Designing a nanobody against a bacterial 4Fe-4S ferredoxin-type protein

The target is a bacterial protein containing a 4Fe-4S ferredoxin-type domain, and the sequence used here may be only one domain of it.

Target sequence: MYSVRTNKFPLLNKGSNLVKEDLIFVERTADVEYRLARQTVIDCWKNGKIEQETLCDAQPMLKRNAIHCGAAIEECCPICELGEIYYVTYVFGPRLPAHGRCISTKGELQRLNDRKTQLSAYVIEVCPDCGWNHLVRIAPLGGK

The site combines helices, strands and loops. The target's strands present aromatic and aliphatic side chains, including Y90, F92, Y122, I124, L135 and I138. Its helices contribute Y34, V41 and L62, and its loops carry the charged R28 and D57.

The binder is a nanobody of 112 residues, with three binding loops called CDR1, CDR2 and CDR3. Its residues are numbered sequentially, without an antibody numbering scheme.

Starting design: EVQLVESGGGLVQAGGSLRLSCVASGIYRRLYATAWYRQPPGNERDWVATITDEGTEYADSVKGRFTVSRDNAKNTLYLQMNSLEPEDTATYYCWDIARFIWGQGTLVTVSS

In silico complex, binder last:
């Protein structure tokens, strides 16, 4: 069995990648407002009131982070209907980069959540194909 | 397309106050999560303050002197800066966290 009986697994592995379930633990009150705003802008686009380029304006770094750090949600993009949606998580707070820390693994999430200092996690849905993006959640992290 | 424009910078004496504004244009969604950063001359951008639906947070160096606020009806973010010190001299930027968009900046100079 190759499986990790060599003890090299912990030295080579930073933990499992995040999945949708890791980022949607408990719905927050503000999440409802974010979902309503999301549907409103999608409806405005469907009705011809705003251009697709206005909604699909994800910056290049955000799209790259969706591909490299994001959690696939197994849902199609509501705008292009071809791309798959990813959740990208950025964490802000003391001793983290000023532009936020993009996290991609369960181990990173757990270590940050175990900190005594209060942190904030920002979850953004992104379609890396067309550039659709929208805020999903802002949640506390850490503060243990 | 969404653009962020800061204003309100200028020259002020130490101990003085300024109020910065960041107006978002081209918005079809309100500002949910925004922050102020500053870049002192010859240095990197430093985080100053964040405002979201969950509340506000401040860098230790500005706590008690700076207050961030927002007016959702005007799509405007504010930074009230009191008791300014020469070390507060910097170009101040607003940042839309959800979209990863920076404003162009407004220069604040605090003279001794």
């Amino acid at each position: 069995m190759y499986s990790v009986r060599t003890n090299k697994f912990p030295l080579l592995n930073k933990g499992s990648n995040l999945v949708k379930e890791d980022l949607i633990f408990v719905e927050r009150t503000a999440d409802v407002e974010y979902r309503l705003a999301r549907q409103t802008v999608i409806d405005c686009w469907k009705n011809g009131k705003i251009e697709q380029e206005t909604l699909c304006d994800a910056q290049p770094m955000l799209k790259r982070n969706a591909i490299h750090c994001g959690a696939a949600i197994e849902e199609c993009c509501p705008i292009c209907e071809l791309g798959e949606i990813y959740y990208v998580t950025y964490v802000f707070g003391p001793r983290l980069p000023a532009h936020g820390r993009c996290i991609s693994t369960k181990g990173e999430l757990q270590r940050l959540n175990d900190r005594k200092t209060q942190l904030s996690a920002y979850v953004i849905e992104v379609c890396p194909d067309c550039g659709w993006n929208h805020l999903v959640r802002i949640a506390p992290l850490g503060g243990k | 397309e969404v653009q962020l424009v800061e204003s309100g910078g200028g020259l002020v004496q130490a101990g003085g106050s300024l109020r910065l504004s960041c107006v978002a244009s081209g918005i079809y969604r309100r500002l949910y999560a925004t922050a102020w950063y500053r870049q002192p001359p010859g240095n990197e951008r430093d985080w100053v303050a964040t405002i979201t639906d969950e509340g506000t947070e401040y860098a230790d160096s500005v706590k008690g002197r700076f207050t961030v606020s927002r007016d959702n009806a005007k799509n405007t973010l504010y930074l009230q800066m009191n008791s300014l010190e020469p070390e507060d001299t910097a170009t101040y930027y607003c940042w839309d966290i959800a979209r990863f968009i920076w404003g162009q900046g407004t220069l604040v100079t605090v003279s001794s």

Every structure and outcome here is a computational prediction, and none comes from an assay. Each variant is made from the best design so far, the incumbent, and compared with it. Substitutions are always in the binder.

Following F100Y in CDR3, the complex shows greatly impaired predicted binding. The original phenylalanine rests against the target's Q59, L62 and Y90, while the tyrosine variant cannot be placed reliably. Tyrosine adds only a hydroxyl, so a reasonable inference is that this largely nonpolar patch has no room or partner for it.

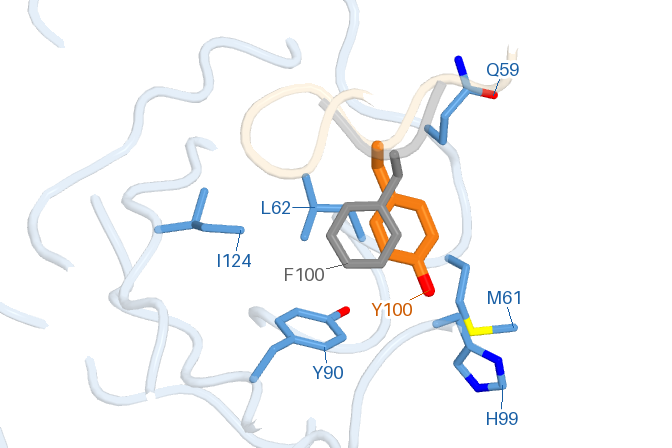
F100Y is shown with the old side chain in gray, the new one in orange and target residues, including Q59, L62 and Y90, in blue. Only one of the repeated predictions is pictured each time, with dashes for its possible hydrogen bonds; a bond that most other predictions lack is treated as absent in the text.

The effect of I101L, next along CDR3, is to leave predicted engagement about the same. Either isomer only grazes the target's Q59, which suggests that branching matters little here. Elsewhere, the binder's Y28 gains contact with target V41 and L55 and a hydrogen bond to the backbone of T54, but there is no net benefit and the starting design stays.

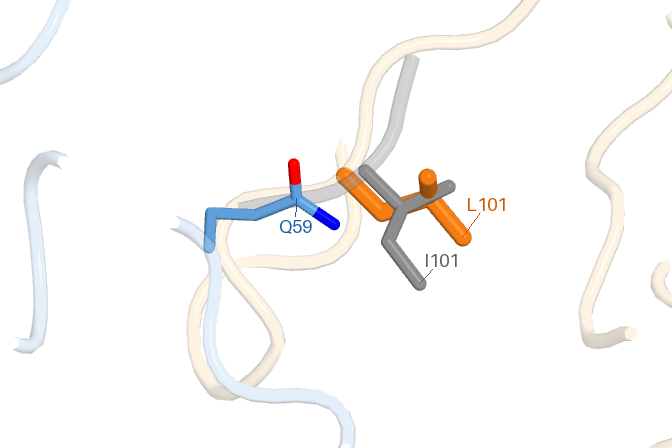
I101L is shown beside target Q59.

With Y32E in place in CDR1, the target is predicted to be engaged worse than by the incumbent. The tyrosine lies against target Y34 and L135, and with glutamate the model finds no dependable pose. A charge is probably a poor replacement for a ring beside these hydrophobic neighbors.

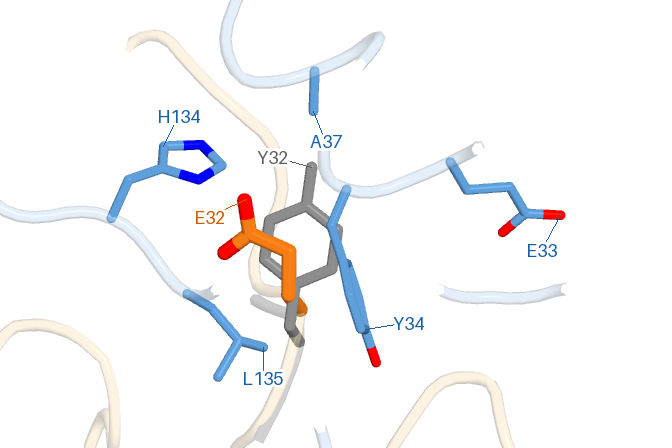
Y32E is shown with target E33, Y34 and L135.

For the D53M variant in CDR2, predicted affinity falls. The aspartate sits near a like charge, the target's E33, but also forms a hydrogen bond with target Y34. Methionine removes both features and leaves the pose uncertain. The hydrogen bond may be worth more than the repulsion costs.

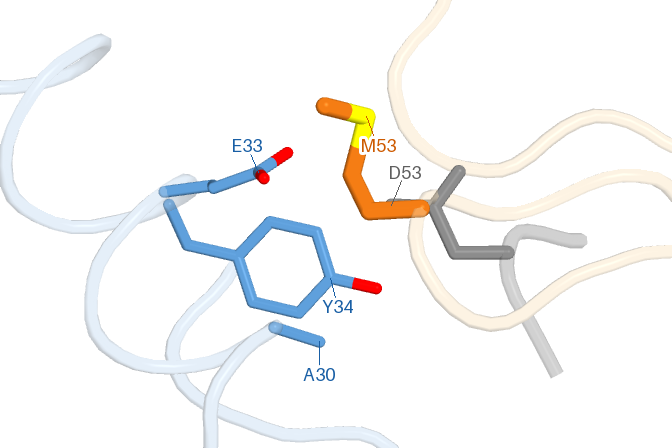
D53M is shown with target A30, E33 and Y34.

Following Y32N, modelled binding is severely impaired, and no reliable complex emerges. Asparagine is neutral, so charge cannot be the only concern at this position. Its short side chain may be unable to replace the tyrosine's contact with target Y34 and L135.

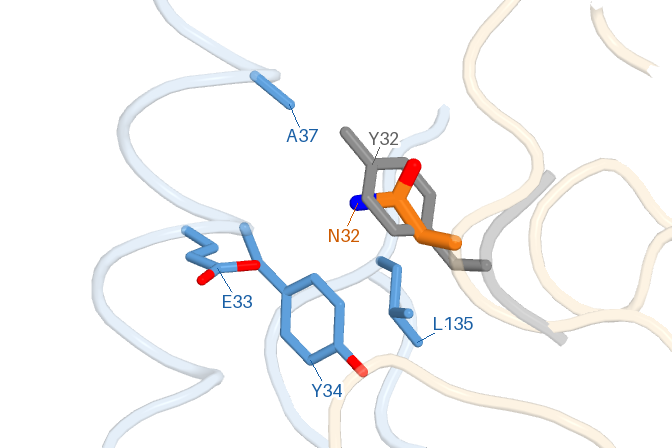
Y32N is shown with target Y34, A37 and L135.

D53T sharply reduces predicted engagement. Like methionine, threonine removes the negative charge near target E33, and again the binder has no settled placement. Although threonine can form hydrogen bonds, its short, branched side chain may not reproduce the one aspartate makes to target Y34.

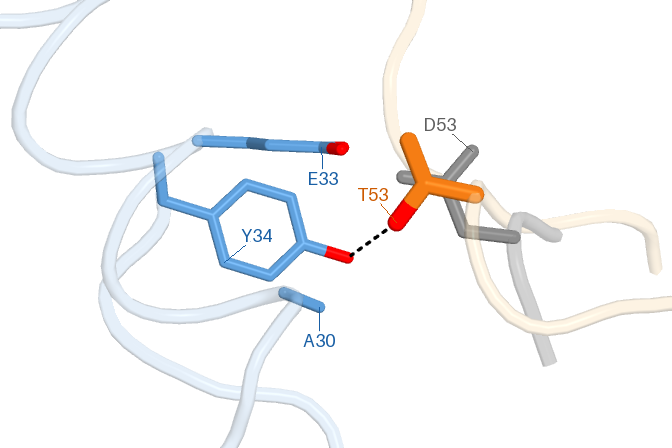
D53T is shown with target A30, E33 and Y34.

With E54S in CDR2, the target is expected to be engaged less well. Glutamate forms a salt bridge with target R28 and lies along I138, whereas the serine variant gives no trustworthy pose. Serine has neither the charge nor the length for those roles, which plausibly explains the loss.

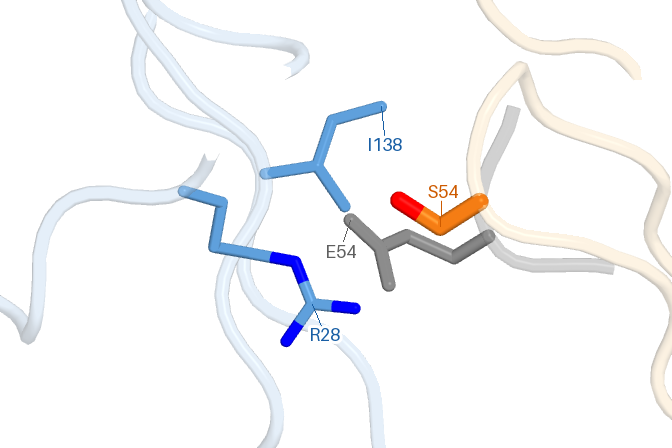
E54S is shown with target R28 and I138.

For the E57K variant, also in CDR2, computed affinity drops and the pose becomes uncertain. The glutamate only brushes the target's S120, so its contacts do not explain the cost of this charge reversal.

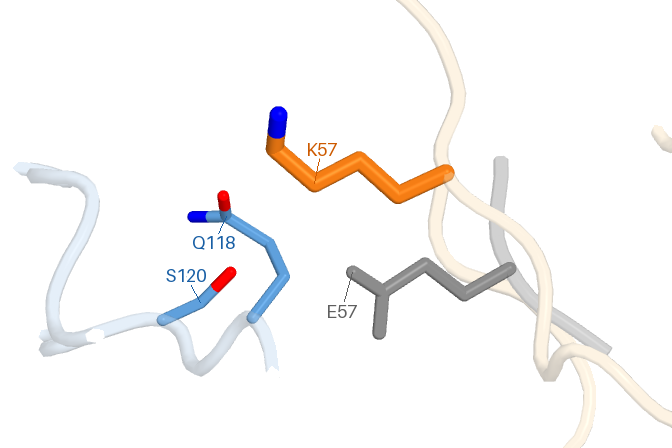
E57K is shown with target Q118 and S120.

Following R99V in CDR3, predicted binding is much weaker. The arginine makes a salt bridge with target D57, and the valine variant cannot be positioned with confidence. A short, nonpolar side chain offers the carboxylate no partner, so the ion pair looks like an important anchor.

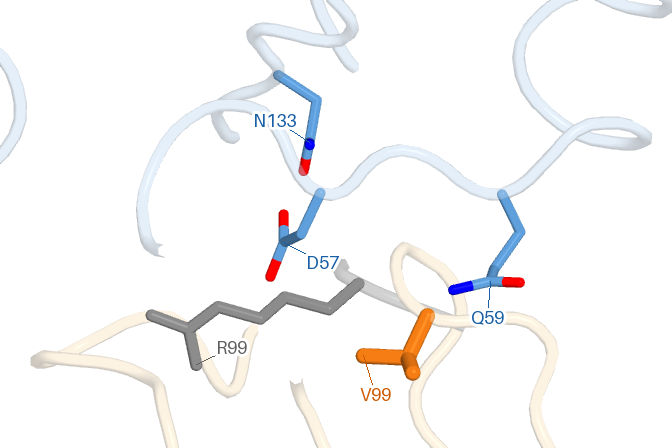
R99V is shown with target D57, Q59 and N133.

The effect of F100I is a large reduction in modelled engagement. The phenylalanine's fit against target Q59, L62 and Y90 gives way to an unresolved pose. Isoleucine is hydrophobic too, so that property alone is insufficient. Together with F100Y, this suggests a preference for a flat ring without a polar tip.

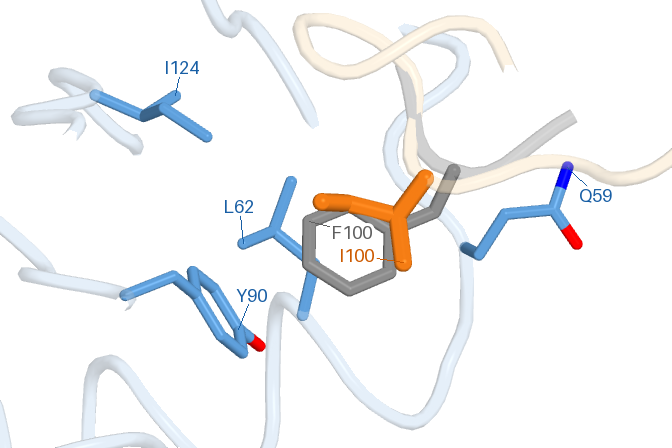
F100I is shown with target Q59, L62, Y90 and I124.

With Y28R in CDR1, predicted engagement is far worse than the incumbent's. The tyrosine leans on target I50 and T54, while the arginine variant has no convincing placement. A flexible, charged chain probably suits this surface less than a ring does, and the nearby target K49 could repel it.

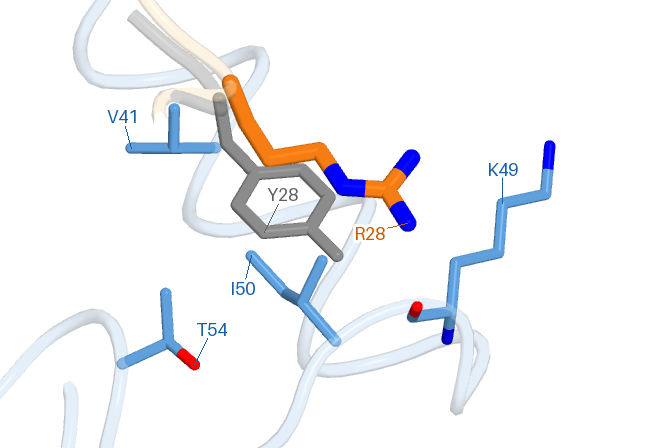
Y28R, laid onto the earlier design's pose, is shown with target K49, I50 and T54.

For the R30D variant in CDR1, predicted affinity falls steeply, and the arrangement of the complex is left in doubt. The arginine forms a salt bridge with target E33. Aspartate would replace that attraction with repulsion, beside a glutamate that already has the binder's D53 close by.

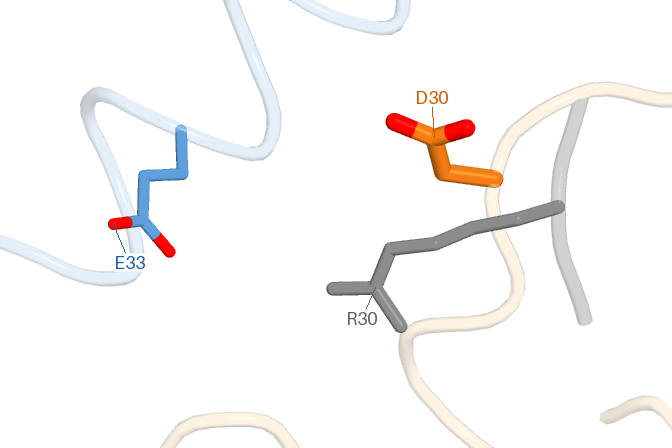
R30D is shown beside target E33.

Following Y32K, the complex shows greatly impaired computed binding. The tyrosine's contacts with target Y34 and L135 are replaced by no reliable pose. Lysine is long and positive, yet the nearby target E33 does not rescue it. Charge of either sign appears unwelcome here.

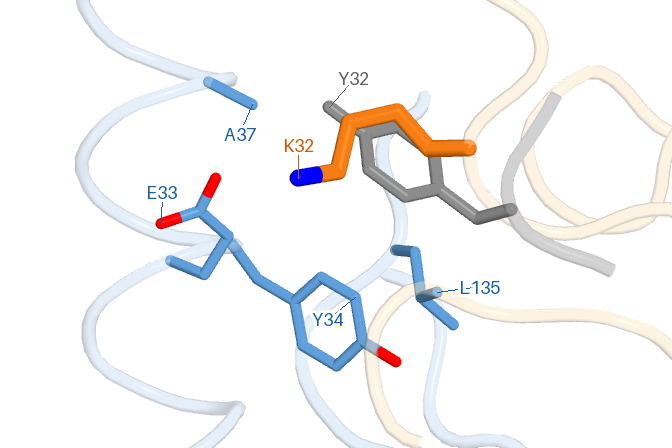
Y32K is shown with target E33, Y34 and L135.

Y28H leaves predicted engagement comparable to the incumbent's. Histidine keeps the tyrosine's contacts with target I50 and T54, though the binder's R29 loses touch with target H134. Set beside Y28R, this suggests that a ring is useful here and need not be tyrosine. With no gain, the starting design remains the incumbent.

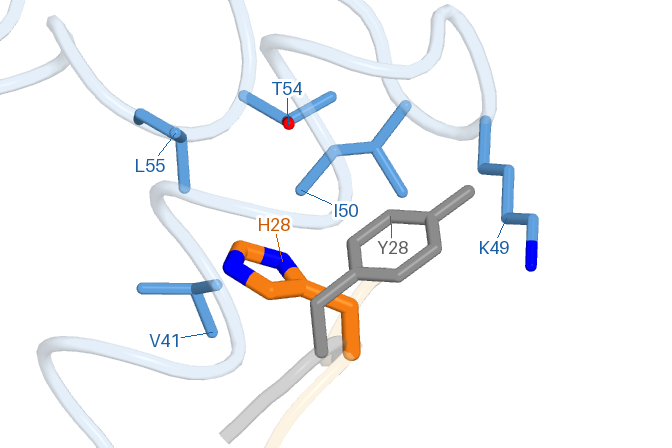
Y28H is shown with target V41, I50, T54 and L55.

With A98V in CDR3, the target is predicted to be engaged better. The alanine makes only glancing contact with target L62, I124, N133 and L135, whereas valine nestles against Y90, F92 and I124. Its extra methyl groups appear to fill hydrophobic space that alanine leaves open. This variant becomes the incumbent, and in its modelled complex some other binder residues have new neighbors.

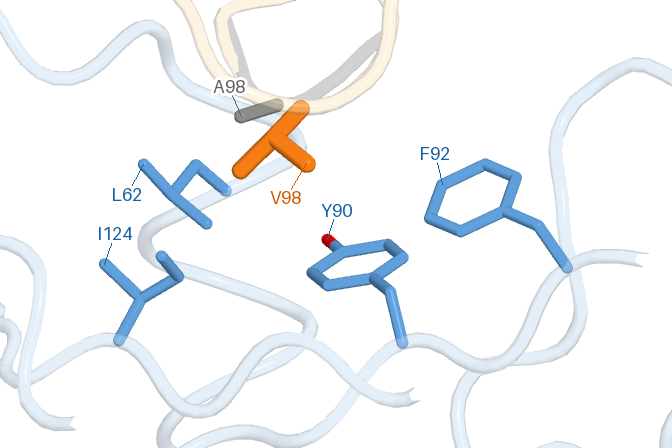
A98V is shown with target L62, Y90, F92 and I124, with the old binder laid onto the new pose.

For the E54K variant, made on this new background, predicted affinity falls sharply and no dependable pose is found. In the incumbent the glutamate lies against target S120, a contact that says little about why. The earlier salt bridge to target R28, together with E54S, hints that negative charge is useful in this region.

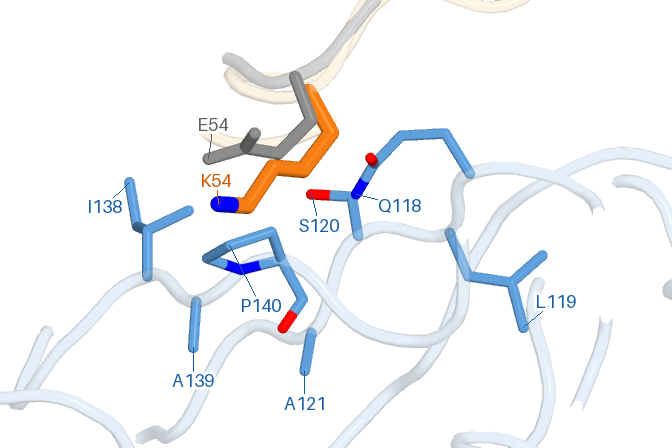
E54K, laid onto the earlier design's pose, is shown with target S120, I138 and P140.

Following Y32R, modelled binding is much weaker. In the incumbent, the tyrosine sits among target Y122, I124 and L135 and forms a hydrogen bond to the backbone of L135. The arginine variant cannot be placed reliably. It can donate hydrogen bonds, but its bulky charged group is probably costly in these hydrophobic surroundings.

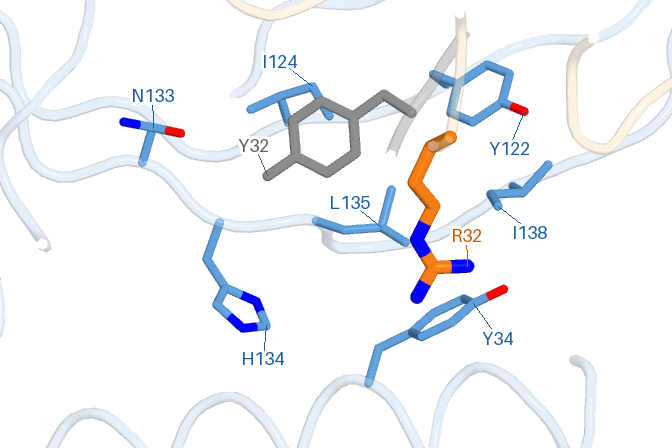
Y32R, laid onto the earlier design's pose, is shown with target Y122, I124 and L135.

The effect of Y32Q is a large improvement in predicted engagement, and the variant becomes the incumbent. Glutamine gives up the ring's contacts with target Y122 and I124, but still lies against L135 and bonds to its backbone. The pose also shifts. The binder's V2 meets target D57, its Y28 trades target T54 for C44, and its R29 exchanges a salt bridge with target D57 for a hydrogen bond to N133.

Glutamine is uncharged, unlike glutamate, lysine and arginine, and longer than asparagine. It may therefore reach the target backbone without burying a charge, while leaving room for the binder to resettle. This inference is tentative, because glutamate, asparagine and lysine were tested only without A98V, and glutamine only with it.

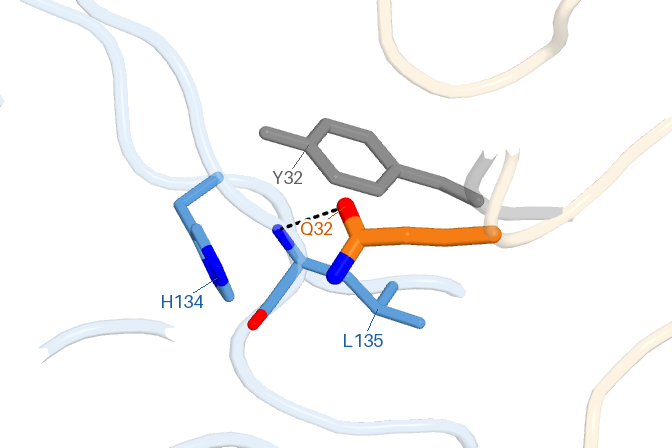
Y32Q is shown with target H134 and L135, with the old binder laid onto the new pose.

The best design overall carries A98V and Y32Q. It is predicted to bind far better than the starting design, and its interface is modelled with confidence.

Final design: EVQLVESGGGLVQAGGSLRLSCVASGIYRRLQATAWYRQPPGNERDWVATITDEGTEYADSVKGRFTVSRDNAKNTLYLQMNSLEPEDTATYYCWDIVRFIWGQGTLVTVSS

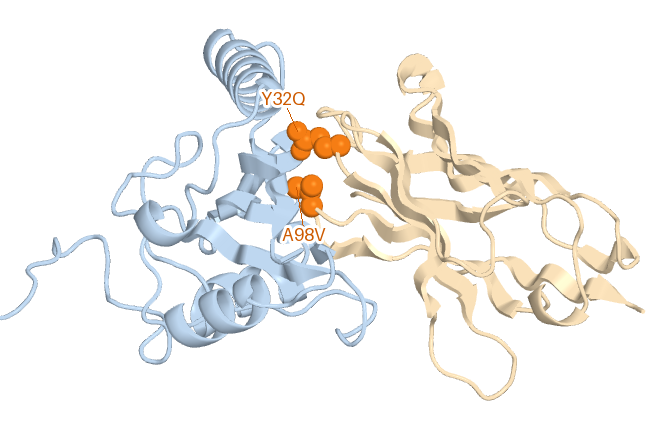
The final complex is shown with the target in pale blue, the binder in pale orange and the side chains changed by Y32Q and A98V as orange spheres.

For this target, the predictions favor a hydrophobic center supplied largely by CDR3. Binder position 98 does better with valine than alanine, and in the final pose it rests against target H134 and L135. Position 100 favors phenylalanine, which ends up against target M61, Y90 and H99. The binder's A33, T52, W95 and I97 together cover target F92 and Y122, and its framework Y37 bonds to the backbone of target A98, though none of these was varied.

Around that center, the predictions favor specific partners. Binder position 32 does best with glutamine, a neutral side chain able to bond to the backbone of target L135. Position 99 favors arginine for target D57, and position 54 glutamate for target R28 and Y34. Position 28 favors a ring beside target I50, while the neighboring R29, also untested, engages target N133. Position 101 accepts isoleucine or leucine. The binder's R30, D53 and E57 are best kept, since replacing them weakened predicted binding in the starting design, even though they are not prominent in the final interface.

The predictions argue against a charge or a short amide at binder position 32, arginine at 28, and tyrosine or isoleucine at 100. They also argue against removing the charge at 53, 54 or 99, or reversing it at 30, 54 or 57.